The target is a bacterial cytoplasmic protein, or possibly one domain of it.

Target sequence: MNNPDLAKISDLKVDQKNLYREEVITDMKFATIRQLIPVLPDGQRDDRRNILFFGHTQIVTPGGALPLQFEIDAKSLKQAMDLFPEAVKKAFEELVEEMKEAQRRSESRIVVPGTPPGGKIVMP

Starting minibinder sequence: GRRYRIEIWIRDGDGYLLLDTDIMSERQVRRFLRKARRAERRAPSEELADFLRTRLRIYAKRND

Here is the predicted structure of the unmutated complex.
Amino acid sequence: MNNPDLAKISDLKVDQKNLYREEVITDMKFATIRQLIPVLPDGQRDDRRNILFFGHTQIVTPGGALPLQFEIDAKSLKQAMDLFPEAVKKAFEELVEEMKEAQRRSESRIVVPGTPPGGKIVMP
Amino acid sequence: GRRYRIEIWIRDGDGYLLLDTDIMSERQVRRFLRKARRAERRAPSEELADFLRTRLRIYAKRND
Repeated sequence: MNNPDLAKISDLKVDQKNLYREEVITDMKFATIRQLIPVLPDGQRDDRRNILFFGHTQIVTPGGALPLQFEIDAKSLKQAMDLFPEAVKKAFEELVEEMKEAQRRSESRIVVPGTPPGGKIVMP
Repeated sequence: GRRYRIEIWIRDGDGYLLLDTDIMSERQVRRFLRKARRAERRAPSEELADFLRTRLRIYAKRND
């Protein structure tokens, strides 16, 4: 089988103007922060570009874990940690809006006002 | 053995959205609830934990 994707892979080039050193910081519990530090092609810090922060967390579900990923508008790791809870809330609300839009596009109905279907939390 | 339908709902204003559901044995339900409770306790702040607790609802029903 001729695979044009393999030929295209061999033509790929690293974008030397958009390099970052990525550091992953985690509390081993809830939060993971990716800190992207801009670098020049020789690996030295590029002081002209801003450090980027991305947050990762997950919600436990019956089907496994639902990942949440989001950018954190911060200028330092300390600030990124301080902003993390609010960034999670914002990402969660965006997920809710995406779920509502997806249901409308499929002509499925969202669950309307009222108490959720009957049942009890089995264990505290 | 006995089976249960586990549902996670998101409270959205006056209504609810189904986030996920699965059918589990009693042992799987206990394991799932332990994981969910641990995740809530390990949130990075009490404010976020309270937010998730009030927005997420977990229900179990017998699935005969």

All structures and outcomes here are computed predictions, and none has been tested by experiment.

Problem: True or false: p.Arg42Glu, in the binder's first helix, would cost it some predicted binding.

Solution: False; it is predicted to gain binding. Both side chains rest against target Lys29, so a negative charge probably suits that lysine better than a positive one. This variant becomes the parent, the best design so far, on which the next step builds.

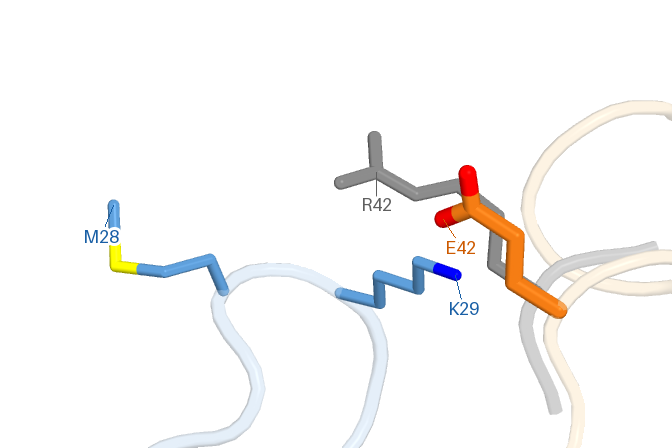
Binder change p.Arg42Glu, with the old side chain gray, the new one orange, and target Met28 and Lys29 blue. Throughout, dashed lines are the polar contacts of just the one model drawn; some don't hold up in repeat predictions, and the text doesn't count them.

Problem: Rate p.Leu19Phe, in the second strand, as a modification to the binder.

Solution: Very harmful, most likely. Leucine nestles against target Leu66 and Met99, whereas the variant cannot be placed reliably. A rigid ring may be too bulky for this hydrophobic patch.

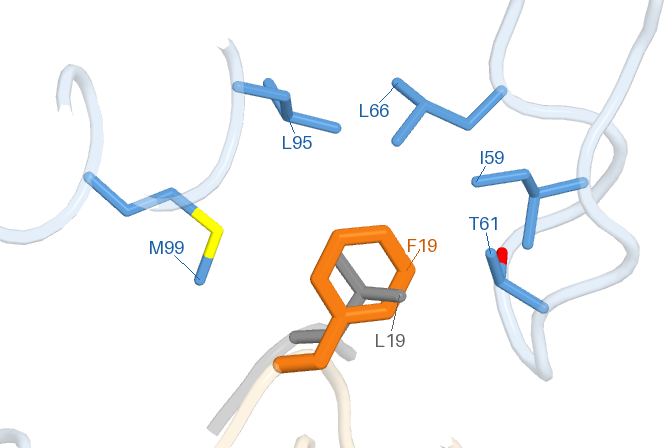
p.Leu19Phe with target Ile59, Leu66 and Met99.

Problem: Is p.Asp20Leu, in the binder's second strand, something I'd regret ordering?

Solution: Probably; predicted binding gets much worse. Aspartate lies against target Thr61 and Pro62, hydrogen bonding to Thr61 and the Gly63 backbone. A leucine side chain cannot make those bonds, which may explain why no dependable complex emerges.

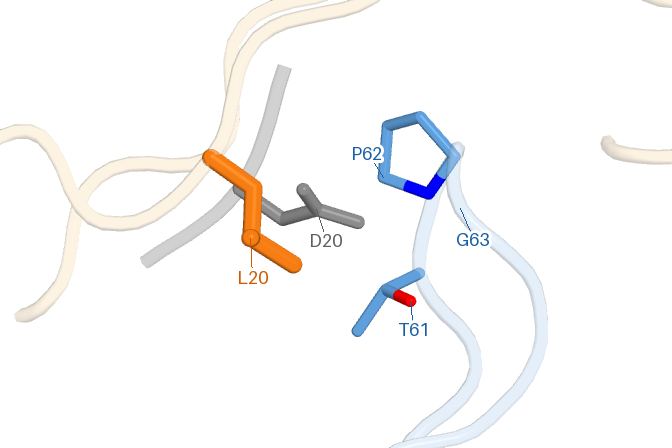
p.Asp20Leu, overlaid on the parent's pose, with target Thr61, Pro62 and Gly63.

Problem: True or false: p.Leu17Asp, in the binder's second strand, would weaken predicted binding.

Solution: True, a large loss is predicted. Leucine touches target Met99 and Lys100; with aspartate, the binder's placement is uncertain. Offering the lysine an opposite charge apparently cannot replace nonpolar contact.

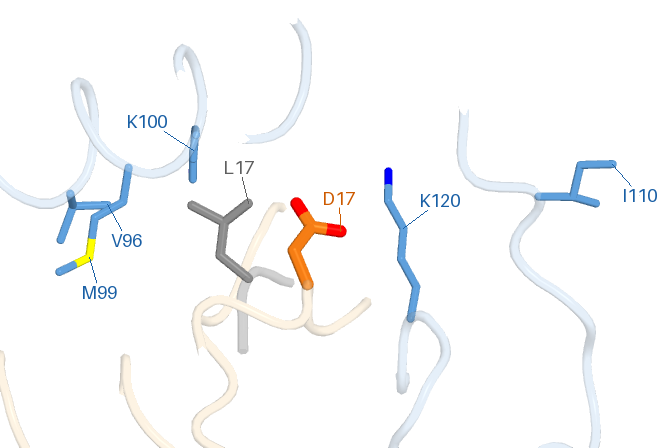
p.Leu17Asp with target Val96, Met99 and Lys100.

Problem: How does p.Leu17Arg rate at the same binder position?

Solution: Very harmful, most likely. Leucine's packing against target Met99 and Lys100 again gives way to an uncertain arrangement. Since both charges fare badly, the site seems to prefer a hydrophobic side chain.

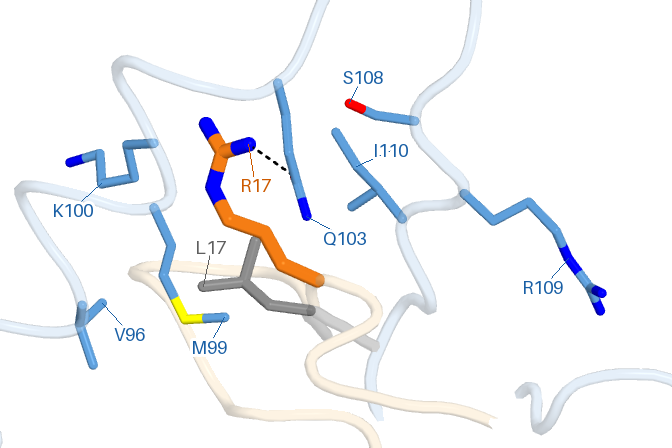
p.Leu17Arg with target Met99, Lys100 and Gln103.

Problem: Would I regret ordering p.Pro44Glu, in the loop between the binder's helices?

Solution: Probably; modelled binding falls sharply. Proline sits against target Phe30 and Pro85, while the variant finds no convincing fit. Glutamate may both loosen the loop and bring charge to a nonpolar surface.

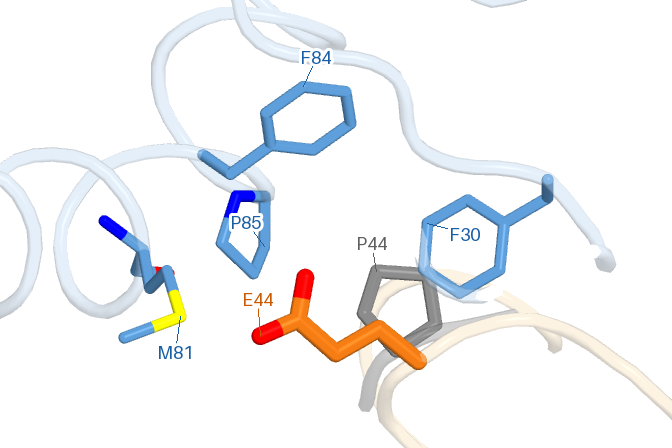
p.Pro44Glu with target Phe30 and Pro85.

Problem: True or false: p.Ile6Val, in the binder's first strand, would cost some predicted binding.

Solution: False; predicted binding improves. Valine keeps isoleucine's contact with target Pro62, while binder Ile8 gains contact with target Thr61, and binder Leu52 with target Phe30. The smaller side chain perhaps lets the surfaces settle closer. The change is carried forward.

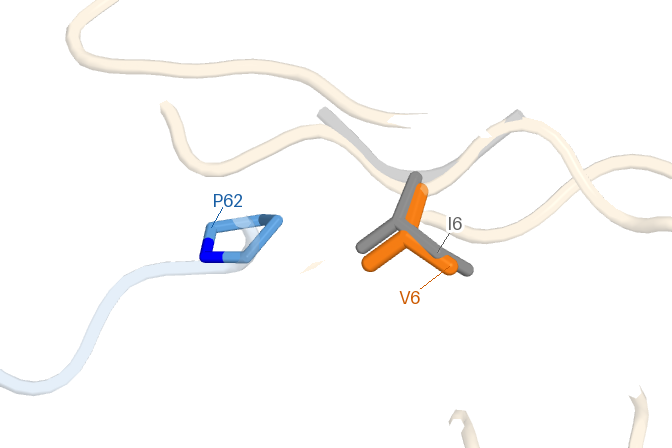
p.Ile6Val beside target Pro62.

Problem: Rate p.Leu52Ile, in the binder's second helix, for its effect on binding.

Solution: Strongly harmful, by prediction. Leucine meets the rings of target Phe30 and Phe92, but its isomer yields no trustworthy complex. Branching nearer the backbone may spoil the fit or destabilize the helix.

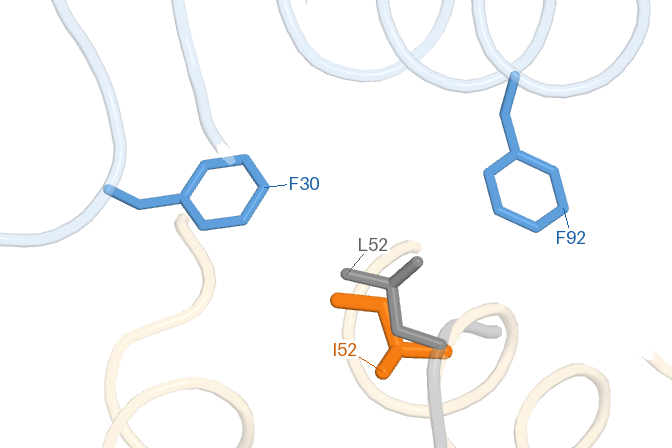
p.Leu52Ile with target Phe30 and Phe92.

Problem: Is p.Arg55Ile, in the binder's second helix, an order I'd regret?

Solution: Probably; expected binding is far weaker. Arginine leans on target Phe92 and forms a salt bridge with target Glu93. Isoleucine lacks both the reach and the charge, plausibly why the variant's docking is unresolved.

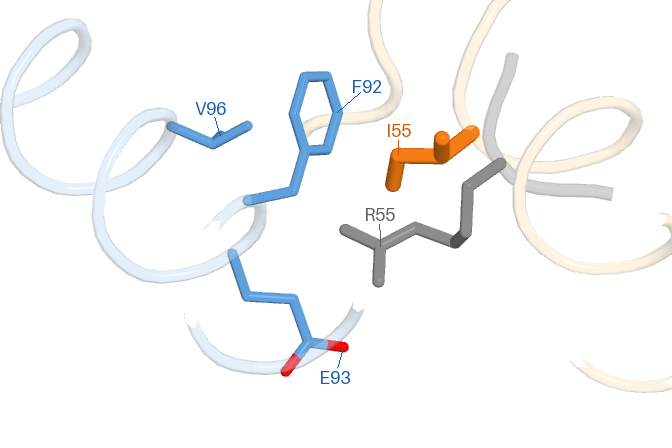
p.Arg55Ile with target Phe92, Glu93 and Val96.

Problem: True or false: p.Leu17Val, in the binder's second strand, would reduce predicted binding.

Solution: True, some is predicted to be lost. Valine still touches target Lys100 but misses Met99. Binder Ile8 and Ile10 lose target Thr61 and Met99 respectively, while binder Asp12 meets target Val96 and approaches the like-charged Glu97. Staying hydrophobic seems to limit the damage, though leucine's length appears useful.

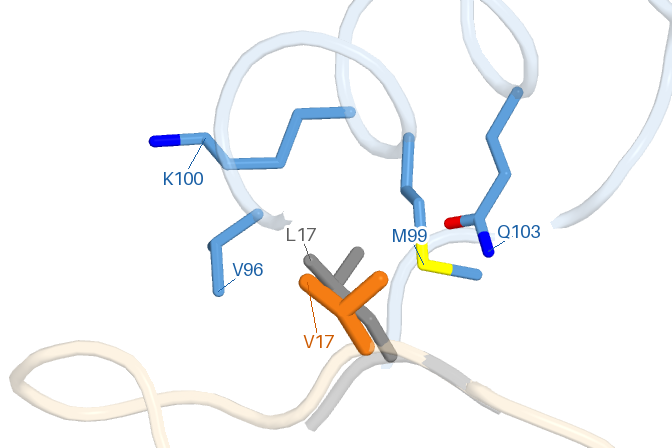
p.Leu17Val with target Val96, Met99 and Lys100.

Problem: Rate p.Arg55Phe as a modification to the binder's second helix.

Solution: Very harmful, most likely. Arginine engages target Phe92 and Glu93, whereas phenylalanine holds no consistent contact. Both hydrophobic replacements give up the salt bridge, suggesting that it matters.

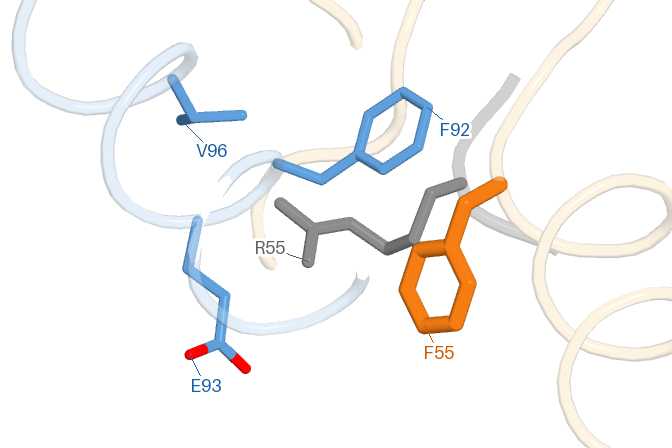
p.Arg55Phe with target Phe92, Glu93 and Val96.

Problem: Would I regret ordering p.Asp20Glu, in the binder's second strand?

Solution: Probably; computed binding gets much worse. Yet glutamate keeps the hydrogen bonds to target Thr61 and Gly63 and the packing against Thr61 and Pro62. Binder Glu47 now lies near target Glu86, a possible repulsion, but the contacts do not readily explain so large a drop.

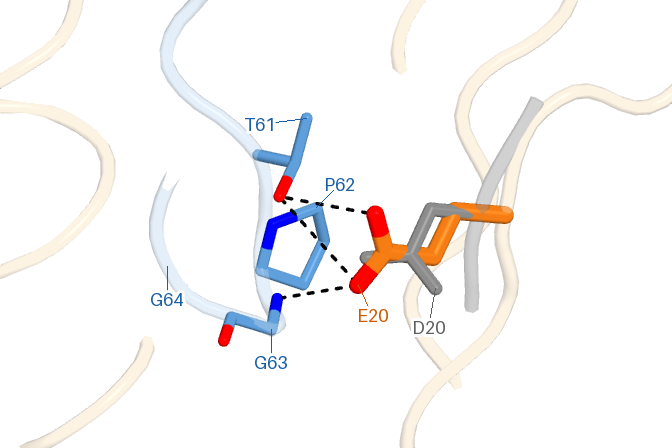
p.Asp20Glu with target Thr61, Pro62 and Gly63.

Problem: True or false: p.Tyr16Trp, in the binder's second strand, would cost some predicted binding.

Solution: True, modelled binding declines. Tyrosine lies along target Gly114, Thr115 and Pro116; tryptophan touches Val112, Thr115 and Pro116 and hydrogen bonds to the Gly114 backbone. Binder Ile58 also gains a backbone hydrogen bond with target Val122, and binder Tyr59 reaches target Ile121. These added contacts leave the decline unexplained.

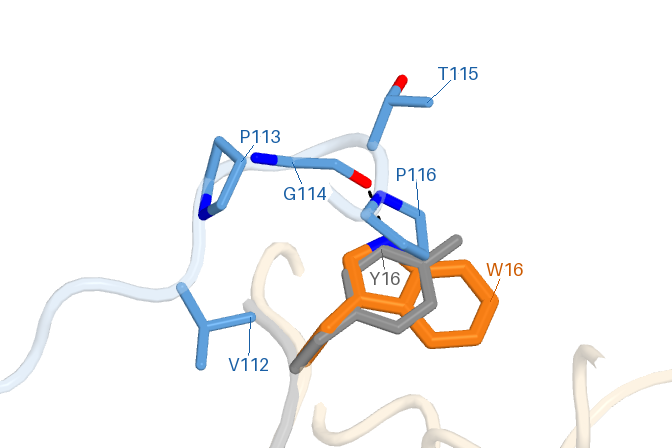
p.Tyr16Trp with target Val112 through Pro116.

Problem: How does p.Thr21Ala, in the binder's second strand, rate for binding?

Solution: Beneficial, most likely. Either residue only grazes target Pro62, and the one new contact is elsewhere, between binder Asp12 and target Val96, so the cause is unclear. Alanine joins the parent.

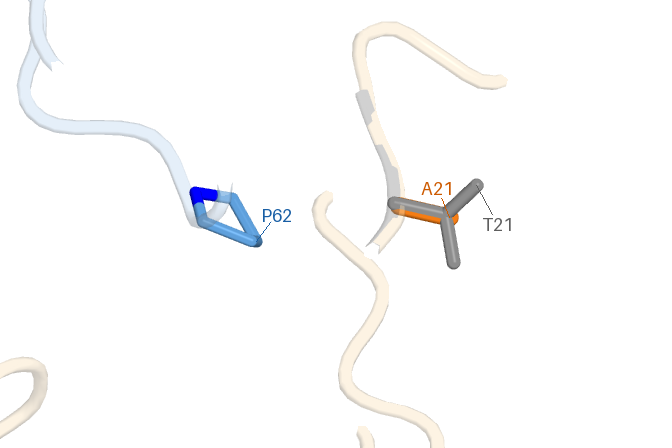
p.Thr21Ala beside target Pro62.

Problem: Is p.Glu40Val, in the binder's first helix, something I'd regret ordering?

Solution: No, it improves predicted binding. Glutamate has no lasting partner on the target, while valine meets target Met123, whose nonpolar side chain probably suits it. Binder Leu19 and Ala36 gain target Ile59 and Val60 respectively, although binder Leu52 loses target Phe92. The change is kept.

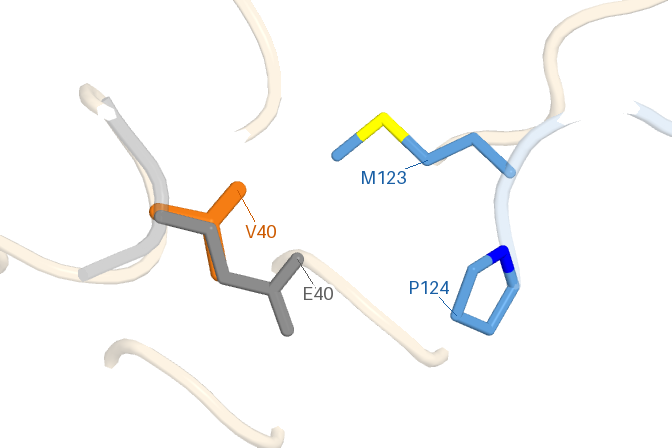
p.Glu40Val with target Met123 and Pro124.

Problem: True or false: p.Trp9Tyr, in the binder's first strand, would weaken predicted binding.

Solution: False; predicted binding is about the same. Tryptophan touches target Val112 and Pro117, and tyrosine touches Pro116 instead. Binder Glu47 gains a salt bridge with target Lys89 and binder Leu52 regains target Phe92, but binder Val40 loses target Met123. These shifts may cancel out, and the parent keeps tryptophan.

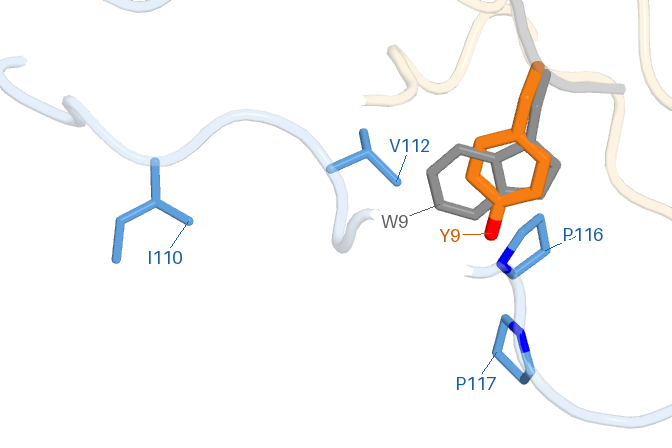
p.Trp9Tyr with target Val112, Pro116 and Pro117.

Problem: Rate p.Ala36Phe as a modification to the binder's first helix.

Solution: Neutral, most likely. Alanine contacts target Val60 and Met123, while phenylalanine keeps only Val60. Binder Val40 and Ile58 also lose target Met123. The larger ring may compensate, but it brings no net benefit, so alanine stays.

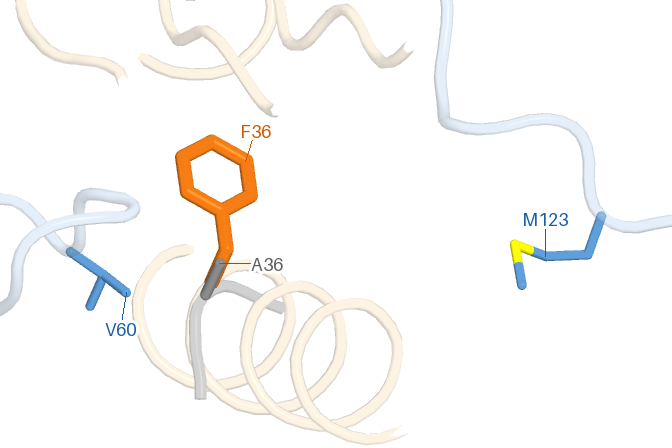
p.Ala36Phe with target Val60 and Met123.

Problem: Would I regret ordering p.Tyr16Trp on the present parent, which includes Ala21 and Val40?

Solution: Probably; predicted binding is far worse. Here tyrosine makes a backbone-to-backbone hydrogen bond with target Val112 and lies along Gly114 to Pro116, whereas tryptophan merely brushes target Val111 to Pro113. Its poorer showing in both parents suggests that this stretch accommodates the smaller ring better.

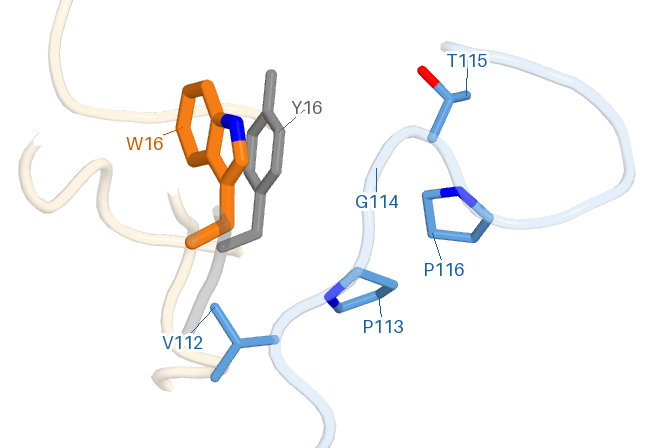
p.Tyr16Trp with target Val112 through Pro116.

The best design in the series carries p.Ile6Val, p.Thr21Ala, p.Glu40Val and p.Arg42Glu. It ranks far above the start, with a confidently predicted interface.

Final sequence: GRRYRVEIWIRDGDGYLLLDADIMSERQVRRFLRKARRAVREAPSEELADFLRTRLRIYAKRND

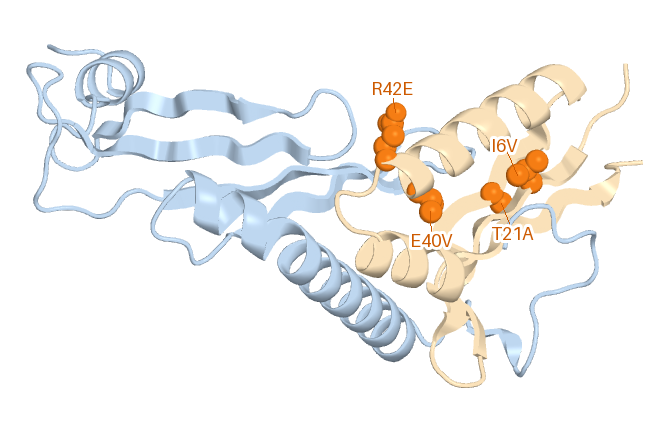
The whole final complex, with the target pale blue, the binder pale orange and side chains that differ from the start as orange spheres.

Against this target, the predictions favor closely fitted hydrophobic side chains: binder Leu17 and Leu19 around target Leu66, Met99 and Lys100, and binder Pro44 and Leu52 at target Phe30. They also favor valine at binder positions 6 and 40, beside target Pro62 and Met123, alanine at 21, and tyrosine at 16 along target Val112 to Pro116.

The preferred polar partners are binder Asp20 for target Thr61 and Gly63, binder Arg55 for target Glu93, and binder Glu42 for target Lys29. Binder positions 9 and 36 are more forgiving, accepting tyrosine and phenylalanine respectively.

In the binder, the predictions argue against larger rings at 16 and 19, charge or a shorter side chain at 17, glutamate at 44, and hydrophobic replacements at 20 and 55. Even conservative changes, such as glutamate at 20 or isoleucine at 52, carry a large predicted cost.